# Designing a helical binder for a putative DNA glycosylase

A tyrosine on a surface loop marks one edge of this binding site, which continues across a small nonpolar patch into a region rich in arginines. The target is a putative 3-methyladenine DNA glycosylase from Synechococcales, and the binder is a 68-residue miniprotein that meets it with two helices. All structures and binding outcomes here are computed predictions, and none has been tested by experiment.

Target sequence: MPALSLETLHRPAAAVAPDLVGCLLVRRHRQQLRWGVIVETEAYCQSEPACHGHRRRSPGNEPLFGAPGHFYIYTSYGVHQCCNVVTDRPDWASGVLLRALDLPLGVPHERRAAGPGLLCRCLGIDRSFDGRLVTDSAAGLWLTGRPPALAAAMASGALDLRHGQRIGISRGQELAWRWYLGASRSVSRRAPGDQRPHPAHCWSSAKLLEP

Starting binder: MDREEFDEKIKEAIELLYQLFFKYDKEGKEEGLDEAIDMFEEVDEVSGALDSGEEVDDLAESLRKELK

Predicted complex (target, then binder):
């Protein structure tokens, strides 16, 4: 079982966000595990206008100013949850939005968790996890590091990491602070001109179950 | 347009999209699910554009028709 070092989260959000692509997000409820591979992330930080807390720190965004390695979870438009990982350092708003998961074999539809709201709904993530440590498996929601085969494929360049503009923001659009796994069919949105890979040529978490 | 009014329009569109998503999921319609997911993405894009109230209204009306 791969481990995620909390020290890797003590870096700027734009450095952490690409490194979280390929990591696992795991949810345990009672005796049942749900999990997926993170295939799309976005970075936000206090110095740019799209970040929560850019203008001011408030009780609602307080976790984003906290210690790295905690979740920051908020309700978007009153209807769905957005799950973020806090990065960098205390007293500086910095975080990575998790935008899509590739779900394990047997979960119907390859894009069921494509988008931050659908991601949270698929894993049953709500605000009860807001502010919790991202490596605490006893809490029932946690991150792990990249599976070794996936890490090797990404490091060798066999599976490329792509990036582009963030989605759903009105300012800061010039920052290319969205990253995604190019070979995944589970990404919510690809950069202009970047076509979804053919099923015969894609990567999926089913490959993690192969010998 | 007023930001509060715009946000309420986005909320309504997202609520309709969830209804459509669960309808297609229950019916086992894979193509419909993929289309609903694309519409979530479209709402995300529109939510970042300040002048998109008419687009959101049009989307909501289209979703209501799909749901009946």
């Amino acid at each position: 079982m791969p481990a995620l070092s909390l020290e890797t989260l003590h870096r700027p959000a734009a450095a952490v966000a690409p490194d979280l692509v390929g990591c696992l997000l795991v949810r345990r409820h009672r005796q049942q595990l749900r999990w997926g591979v993170i295939v799309e992330t976005e970075a936000y930080c206090q110095s740019e206008p799209a970040c929560h807390g850019h203008r001011r720190r408030s009780p609602g965004n307080e976790p984003l100013f906290g210690a790295p390695g905690h979740f920051y979870i908020y309700t978007s438009y009153g209807v769905h949850q957005c799950c973020n990982v806090v990065t960098d350092r205390p007293d500086w708003a910095s975080g990575v939005l998790l935008r899509a998961l590739d779900l394990p074999l047997g979960v119907p539809h390859e894009r069921r968790a494509a988008g931050p709201g659908l991601l949270c709904r698929c894993l049953g993530i709500d605000r009860s996890f807001d502010g919790r440590l991202v490596t605490d498996s006893a809490a029932g929601l946690w991150l792990t590091g990249r599976p070794p085969a996936l890490a090797a494929a990404m490091a060798s360049g066999a599976l490329d990491l792509r990036h582009g503009q963030r989605i759903g923001i009105s300012r800061g659009q010039e920052l290319a602070w969205r990253w995604y796994l190019g070979a995944s069919r589970s990404v919510s949105r690809r950069a202009p001109g970047d076509q979804r890979p053919h099923p015969a040529h894609c990567w999926s978490s089913a490959k993690l179950l192969e010998p | 347009m007023d930001r509060e009014e715009f946000d309420e329009k986005i909320k309504e569109a997202i609520e309709l999209l969830y209804q459509l998503f669960f309808k297609y999921d229950k019916e086992g319609k894979e193509e419909g699910l993929d289309e609903a997911i694309d519409m979530f993405e479209e709402v995300d894009e529109v939510s970042g554009a300040l002048d998109s109230g008419e687009e959101v209204d049009d989307l909501a009306e289209s979703l209501r028709k799909e749901l009946k």

Binder helix 1 lies against the target's loop tyrosine, Tyr77, and its strand residues Val79 and His80, then reaches Leu118 and Arg121 on a target helix. Binder helix 2 presents acidic side chains to target Arg99, Arg111, Arg189 and Arg196. Below, residue numbers up to 68 belong to the binder and higher ones to the target. Each variant is made from the running best, and its substitutions carry forward only if predicted binding improves.

## The target's His109 loop and nearby nonpolar surfaces

Next to the starting design, the variant with I14N and D34S is predicted to bind worse. Binder Ile14 packs against target Tyr77, Val79 and His80, while Asp34 touches His109 and forms salt bridges with Arg111 and Arg196. The variant cannot be placed reliably, so its contacts are unknown. A polar amide in a nonpolar patch and the loss of a negative charge are both plausible costs.

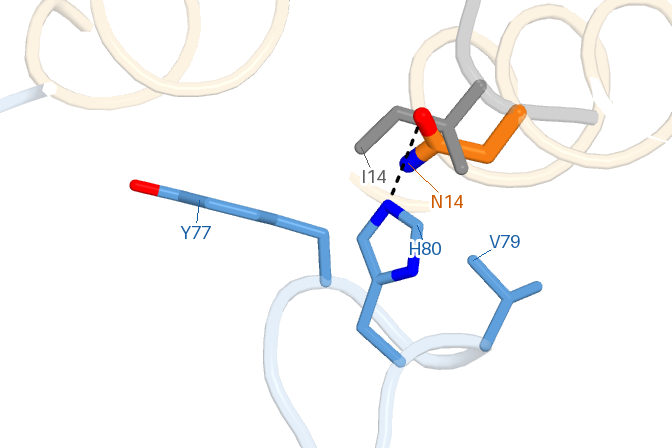
I14N beside target Tyr77, Val79 and His80, with the old side chain in gray, the new one in orange and target residues in blue. Here and below, any dashes link polar atoms that lie close in one sampled model; only those that persist from model to model count as bonds in the text.

In terms of predicted binding, I37Y with G48V is a step backward. Binder Ile37 rests against target Arg111, and Gly48 grazes the loop from Gly168 to Ser170. Both substitutions add bulk to helix 2 and may crowd the interface, although there is no dependable model of the new complex to confirm this.

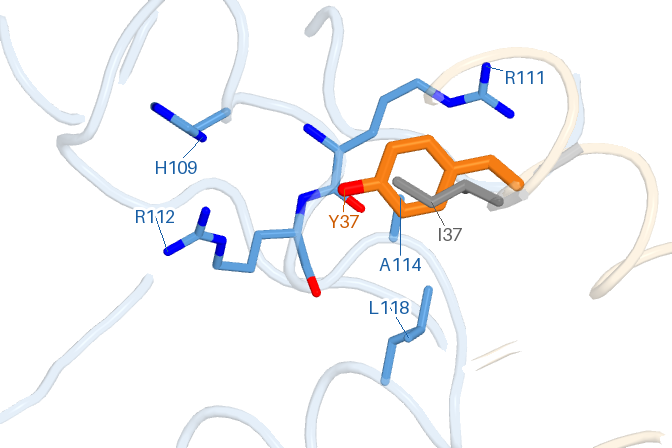
I37Y among target His109, Arg111, Arg112, Ala114 and Leu118.

Once L33I and D34E are in the sequence, affinity is expected to be lower. Both original residues lie against target His109, and Asp34 also pairs with Arg111 and Arg196. The variant's placement is uncertain. Since charge and nonpolar character are preserved, the trouble may lie in shape, either the branching of isoleucine or the extra length of glutamate.

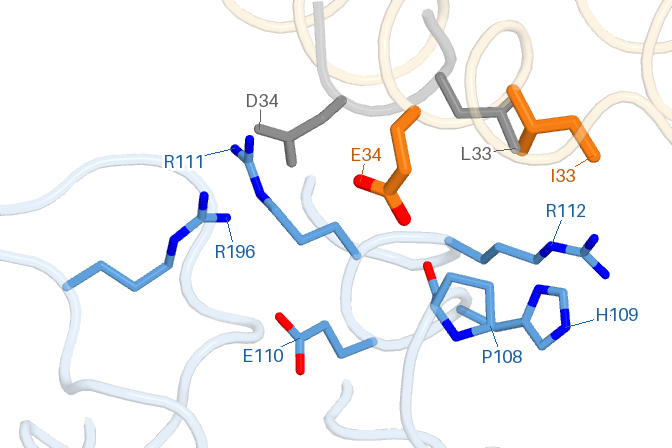
L33I and D34E beside the target's Pro108 to Arg112 loop and Arg196.

F21P is a large loss for predicted binding. Binder Phe21 sits in helix 1 with its ring against target Leu118, and with proline there, no convincing complex emerges. Proline removes the ring and also lacks the backbone NH that a helix needs for hydrogen bonding, so it probably harms both the contact and the helix.

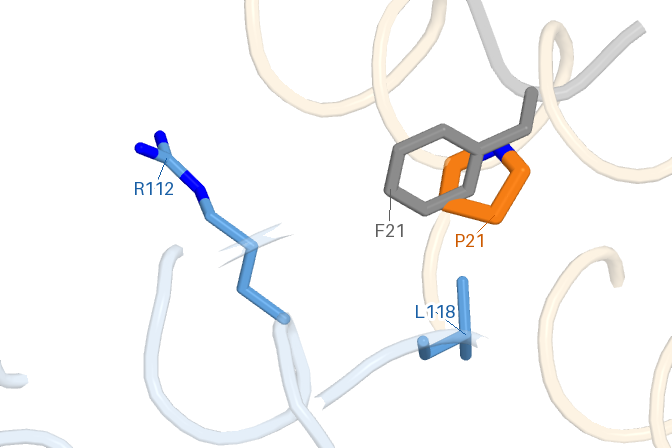
F21P near target Arg112 and Leu118.

For L33N, the computed verdict on binding is neutral. Binder Leu33 packs against target His109, whereas Asn33 only brushes Pro108. The salt bridge from binder Asp38 to Arg111 disappears, Tyr18 trades packing against His80 for Gly117 and Leu118, and Phe21 reaches Arg112. These changes may roughly cancel, and the starting design remains the running best.

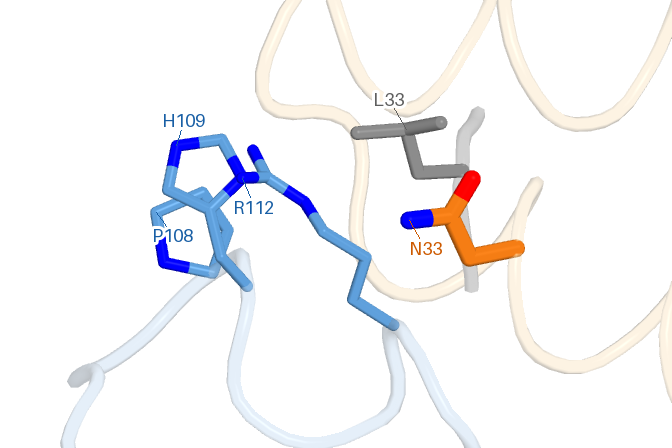
L33N beside target Pro108, His109 and Arg112.

## The Tyr77 edge and the charged loops

Next to the running best, the I14L variant is predicted to bind better. Leu14 touches target Tyr77, Val79 and His80, just as isoleucine does. Binder Tyr18 replaces Glu15 against Val79, and Asp34 gains a hydrogen bond to His109 while losing its salt bridge to Arg196. Leucine branches farther from the backbone and favors helices, so it may fit this patch more comfortably. I14L carries forward.

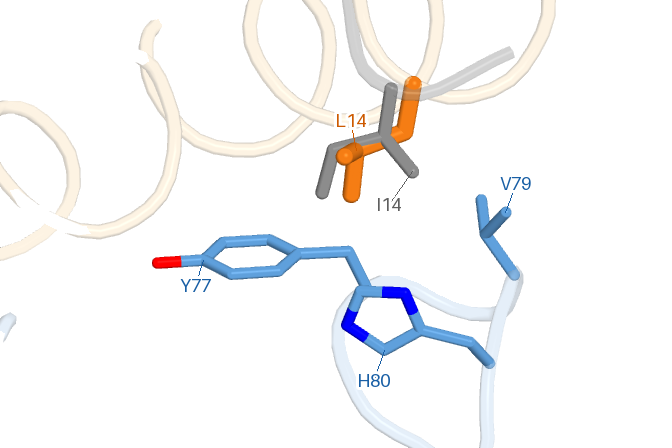
I14L against target Tyr77, Val79 and His80.

In terms of modelled binding, L33Y is a step backward from the running best. Where leucine touches only target His109, tyrosine packs along His109, Arg111 and Arg112 and hydrogen bonds to that loop's backbone. However, binder Asp34 loses its hydrogen bond to His109, Asp38 its salt bridge to Arg111, and Tyr18 its packing against His80. The large ring may win its own contacts at the expense of the overall fit.

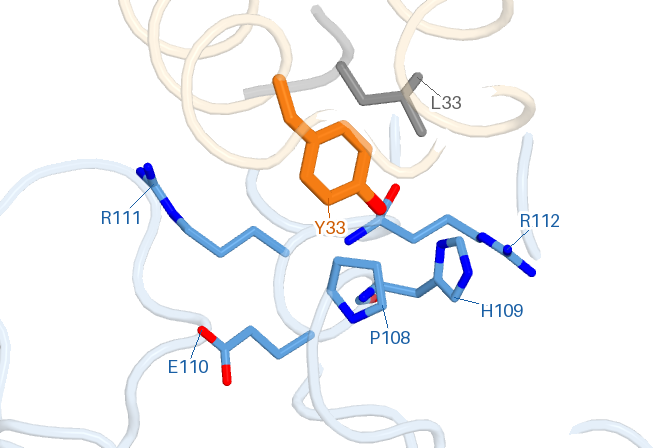
L33Y along the target loop from Pro108 to Arg112.

With E41D in the sequence, predicted affinity is about unchanged. In the running best, Glu41 on helix 2 pairs with target Arg111 and touches Ser188. The shorter aspartate pairs with Arg99 and Arg189 instead, apparently an even trade among positive partners. The substitution is not kept.

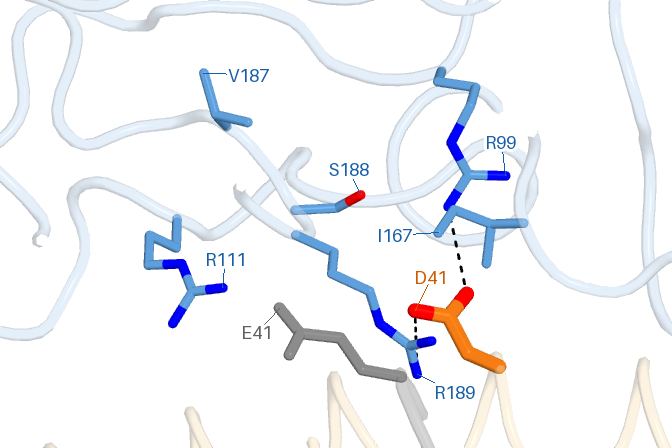
E41D among target Arg99, Arg111, Ser188 and Arg189.

D25Q with S47Y is a large loss for computed binding. Binder Asp25 forms a salt bridge with target Arg112, and the small Ser47 sits against Tyr77. The variant has no trustworthy binding arrangement. Glutamine removes a charge and tyrosine may crowd Tyr77, but their effects cannot be separated.

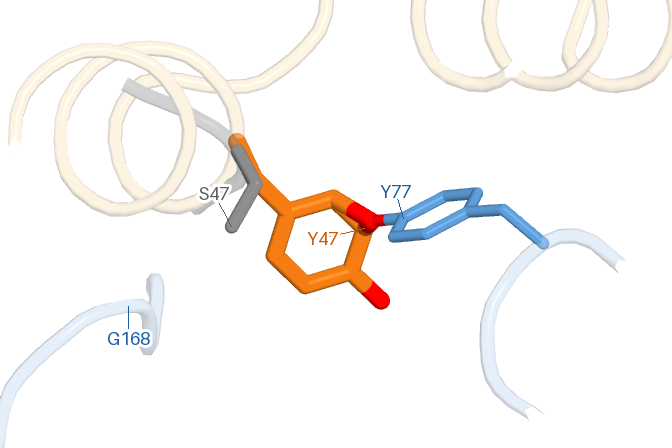
S47Y near target Tyr77 and Gly168.

## The Ile167 loop and the contacts of helix 1

For I10T with G48N, the prediction for binding is unfavorable. Thr10 keeps isoleucine's contact with target Tyr77, and Asn48 packs against Ile169, which glycine only skims. Some contacts form elsewhere, but binder Asp7 leaves Tyr77, and Tyr18 no longer packs against Val79 or His80. Looser seating of helix 1 is one possible explanation.

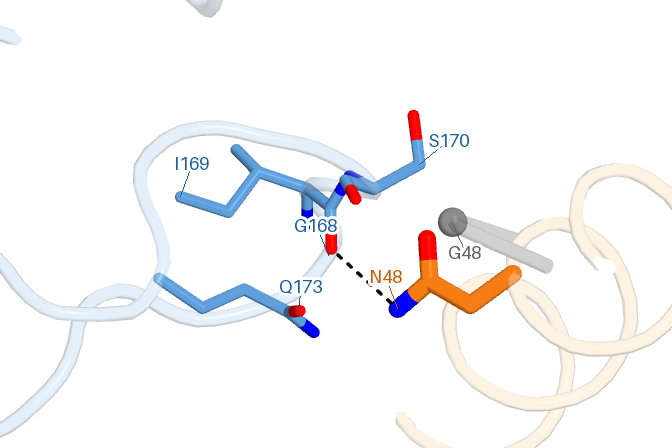
G48N beside target Gly168, Ile169, Ser170 and Gln173.

Next to the running best, the variant with D44E and E45V is predicted to bind better. Glu44 retains aspartate's salt bridge to target Arg99 and its contact with Ile167. Val45 still lies against Arg189, although the salt bridge there is gone. The contacts alone do not explain the gain. Glutamate may reach Arg99 more easily, or valine may suit the nonpolar stem of Arg189. Both substitutions carry forward.

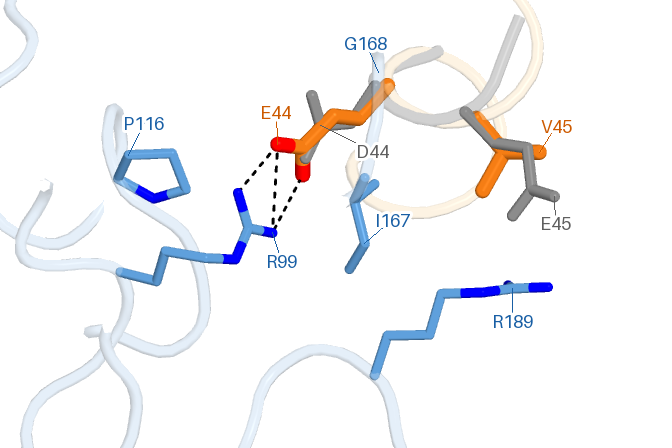
D44E and E45V near target Arg99, Pro116, Ile167 and Arg189.

In terms of predicted binding, K11L with F21L is a long step backward. In the running best, Lys11 lies against target Val79 and Phe21 against Leu118, but the variant cannot be positioned with confidence. Leucine suits helices, so a broken helix is an unlikely cause. Losing the broad aromatic ring, the lysine, or both may be responsible.

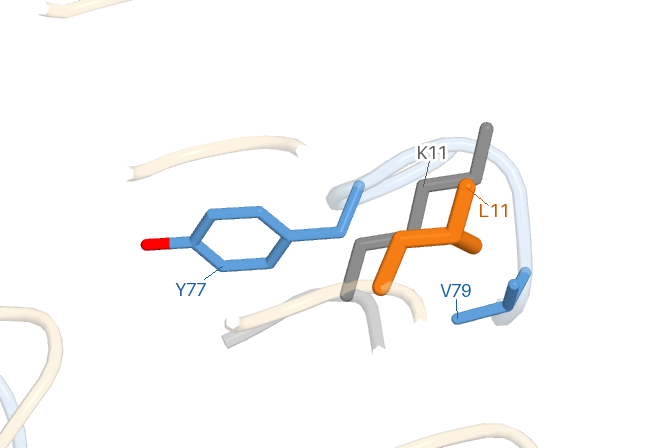
K11L beside target Tyr77 and Val79.

Once D25V and V45I are present, affinity is expected to be lower. Val25 cannot keep aspartate's salt bridge and only grazes target Arg112. Ile45, though larger than valine, exchanges packing against Arg189 for glancing contact with it, Ile167 and Gly168. Binder Tyr18 and Ile37 lose packing too, and either substitution could contribute.

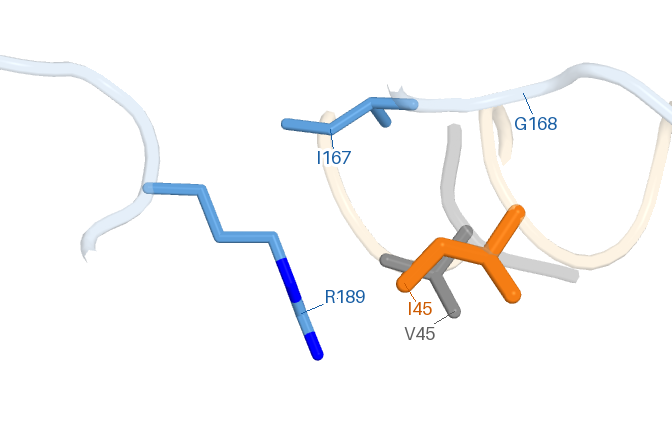
V45I near target Ile167, Gly168 and Arg189.

## The Val79 strand and the surrounding arginines

L14Y with D25E is a gain for predicted binding. Tyr14 keeps leucine's partners, target Tyr77, Val79 and His80, and offers them a broader, aromatic surface. Glu25 preserves the salt bridge to Arg112 and also reaches Pro108. Binder Phe21 gains contact with Arg112, while Ile37 loses Leu118. The ring, the longer acid or both may help, and the pair joins the running best.

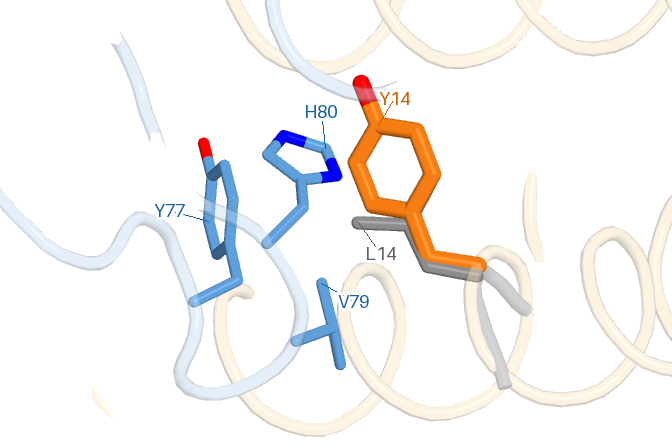
L14Y against target Tyr77, Val79 and His80.

For E30D with E44V, the computed effect on binding is unfavorable. Position 30 is marginal in both forms, with glutamate skimming target Pro108 and His109 and aspartate skimming Arg196. Val44 gives up glutamate's salt bridge to Arg99 and its packing against Ile167, touching Gly168 instead as the binder shifts. The lost charge pair is the likelier cause, though it is not tested alone.

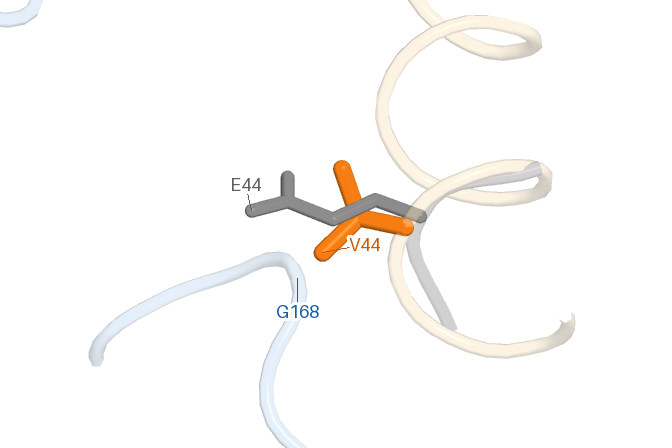
E44V near target Gly168, with the old binder laid onto the new pose.

Next to the running best, the variant with L33T and D38S is predicted to bind about equally well. Leu33's contact with target His109 and Asp38's salt bridge to Arg111 vanish, and neither replacement finds a lasting partner. The binder shifts, bringing Tyr18 against Gly117 and Leu118 and letting Glu25 hydrogen bond to His109, which may compensate. The running best stays as it is.

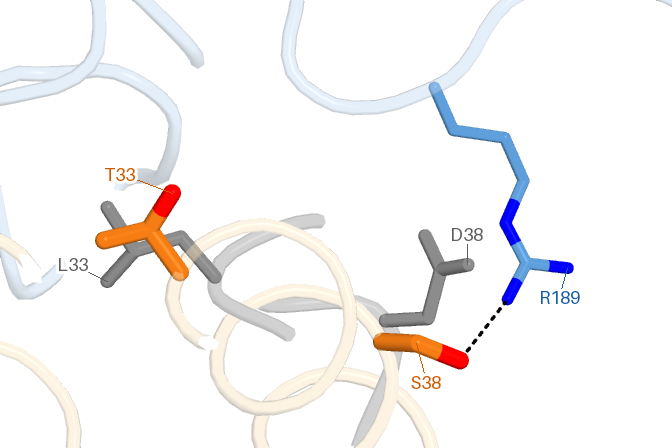
L33T and D38S with target Arg189, the old binder superimposed on the new pose.

In terms of predicted binding, E15I with E41D is an improvement over the running best. Ile15 keeps glutamate's contact with target Val79 but gives that nonpolar residue a nonpolar partner. Glu41 here only touches Ser188, whereas Asp41 forms a salt bridge with Arg189. Binder Glu25 also pairs with Arg121, Ile37 regains Leu118, and Glu44 reaches Pro116. The earlier neutral result for E41D points toward Ile15, but the surrounding sequence now differs, so the credit is uncertain. Both carry forward.

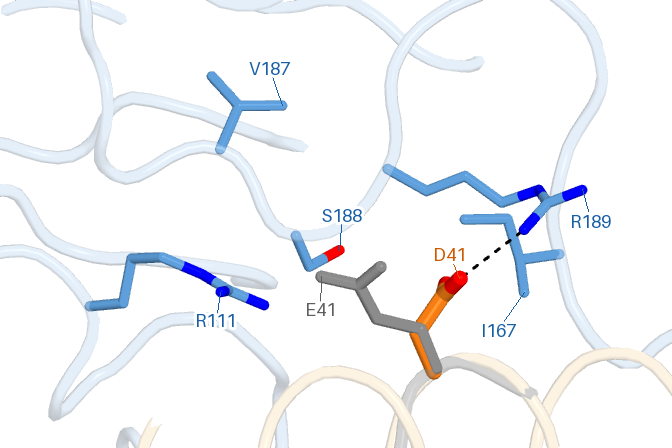
E41D near target Arg111, Ile167, Ser188 and Arg189.

Once Y14L and F21L are in the sequence, predicted affinity is lower. Leu14 keeps tyrosine's contacts with target Tyr77, Val79 and His80, but Leu21 touches Arg121 in place of phenylalanine's partner, Leu118. Binder Ile15 loses Val79 and Phe22 loses Arg121, with Lys11 and Tyr18 taking up contacts there. Each substitution removes an aromatic ring, so either may leave the surface less well covered. Neither is kept.

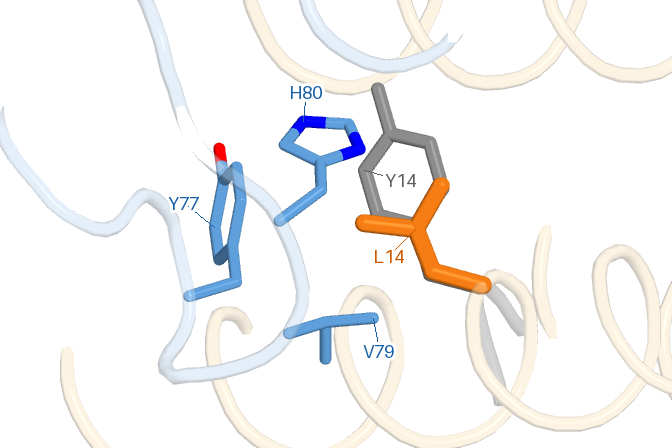
Y14L against target Tyr77, Val79 and His80.

## The interface as a whole

The best design overall carries I14Y, E15I, D25E, E41D, D44E and E45V. Its complex is modelled with confidence, and it is predicted to bind far better than the starting design.

Final binder: MDREEFDEKIKEAYILLYQLFFKYEKEGKEEGLDEAIDMFDEVEVVSGALDSGEEVDDLAESLRKELK

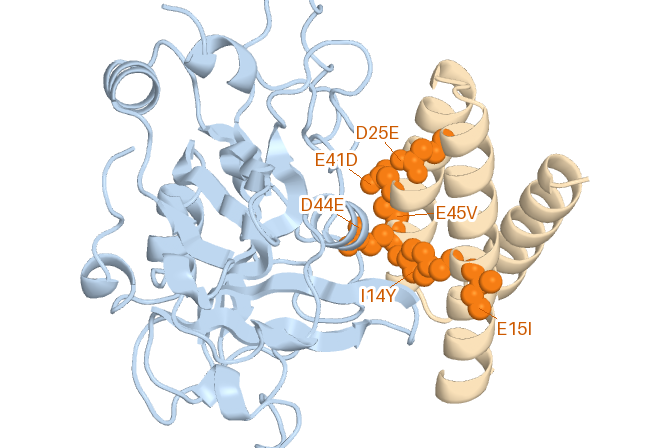
The whole final complex, with the target in pale blue, the binder in pale orange and the side chains that differ from the start as orange spheres.

The predictions favor a nonpolar and aromatic face on helix 1. Against target Tyr77, Val79 and His80, binder position 14 does better with leucine than isoleucine, and the best design has tyrosine there, flanked by Ile10, Ile15 and Tyr18. Binder Phe21 joins Ile37 and Phe40 around target Leu118, and every variant that replaces it fares worse.

Around this packing, the predictions favor acids facing the target's arginines: Glu25 near Arg112 or Arg121, Asp34 at Arg111, Asp41 at Arg189 and Glu44 at Arg99. Some salt bridges appear dispensable, since position 45 accepts valine and position 38 tolerates serine. Position 33 likewise tolerates small polar residues.

The clearest things to avoid are proline at binder position 21 and tyrosine at 33. With less certainty, because the evidence comes from paired substitutions, the predictions also disfavor removing the charge at 25, 34 or 44, placing small polar side chains at 10 or 14, and adding bulk at 37, 47 or 48.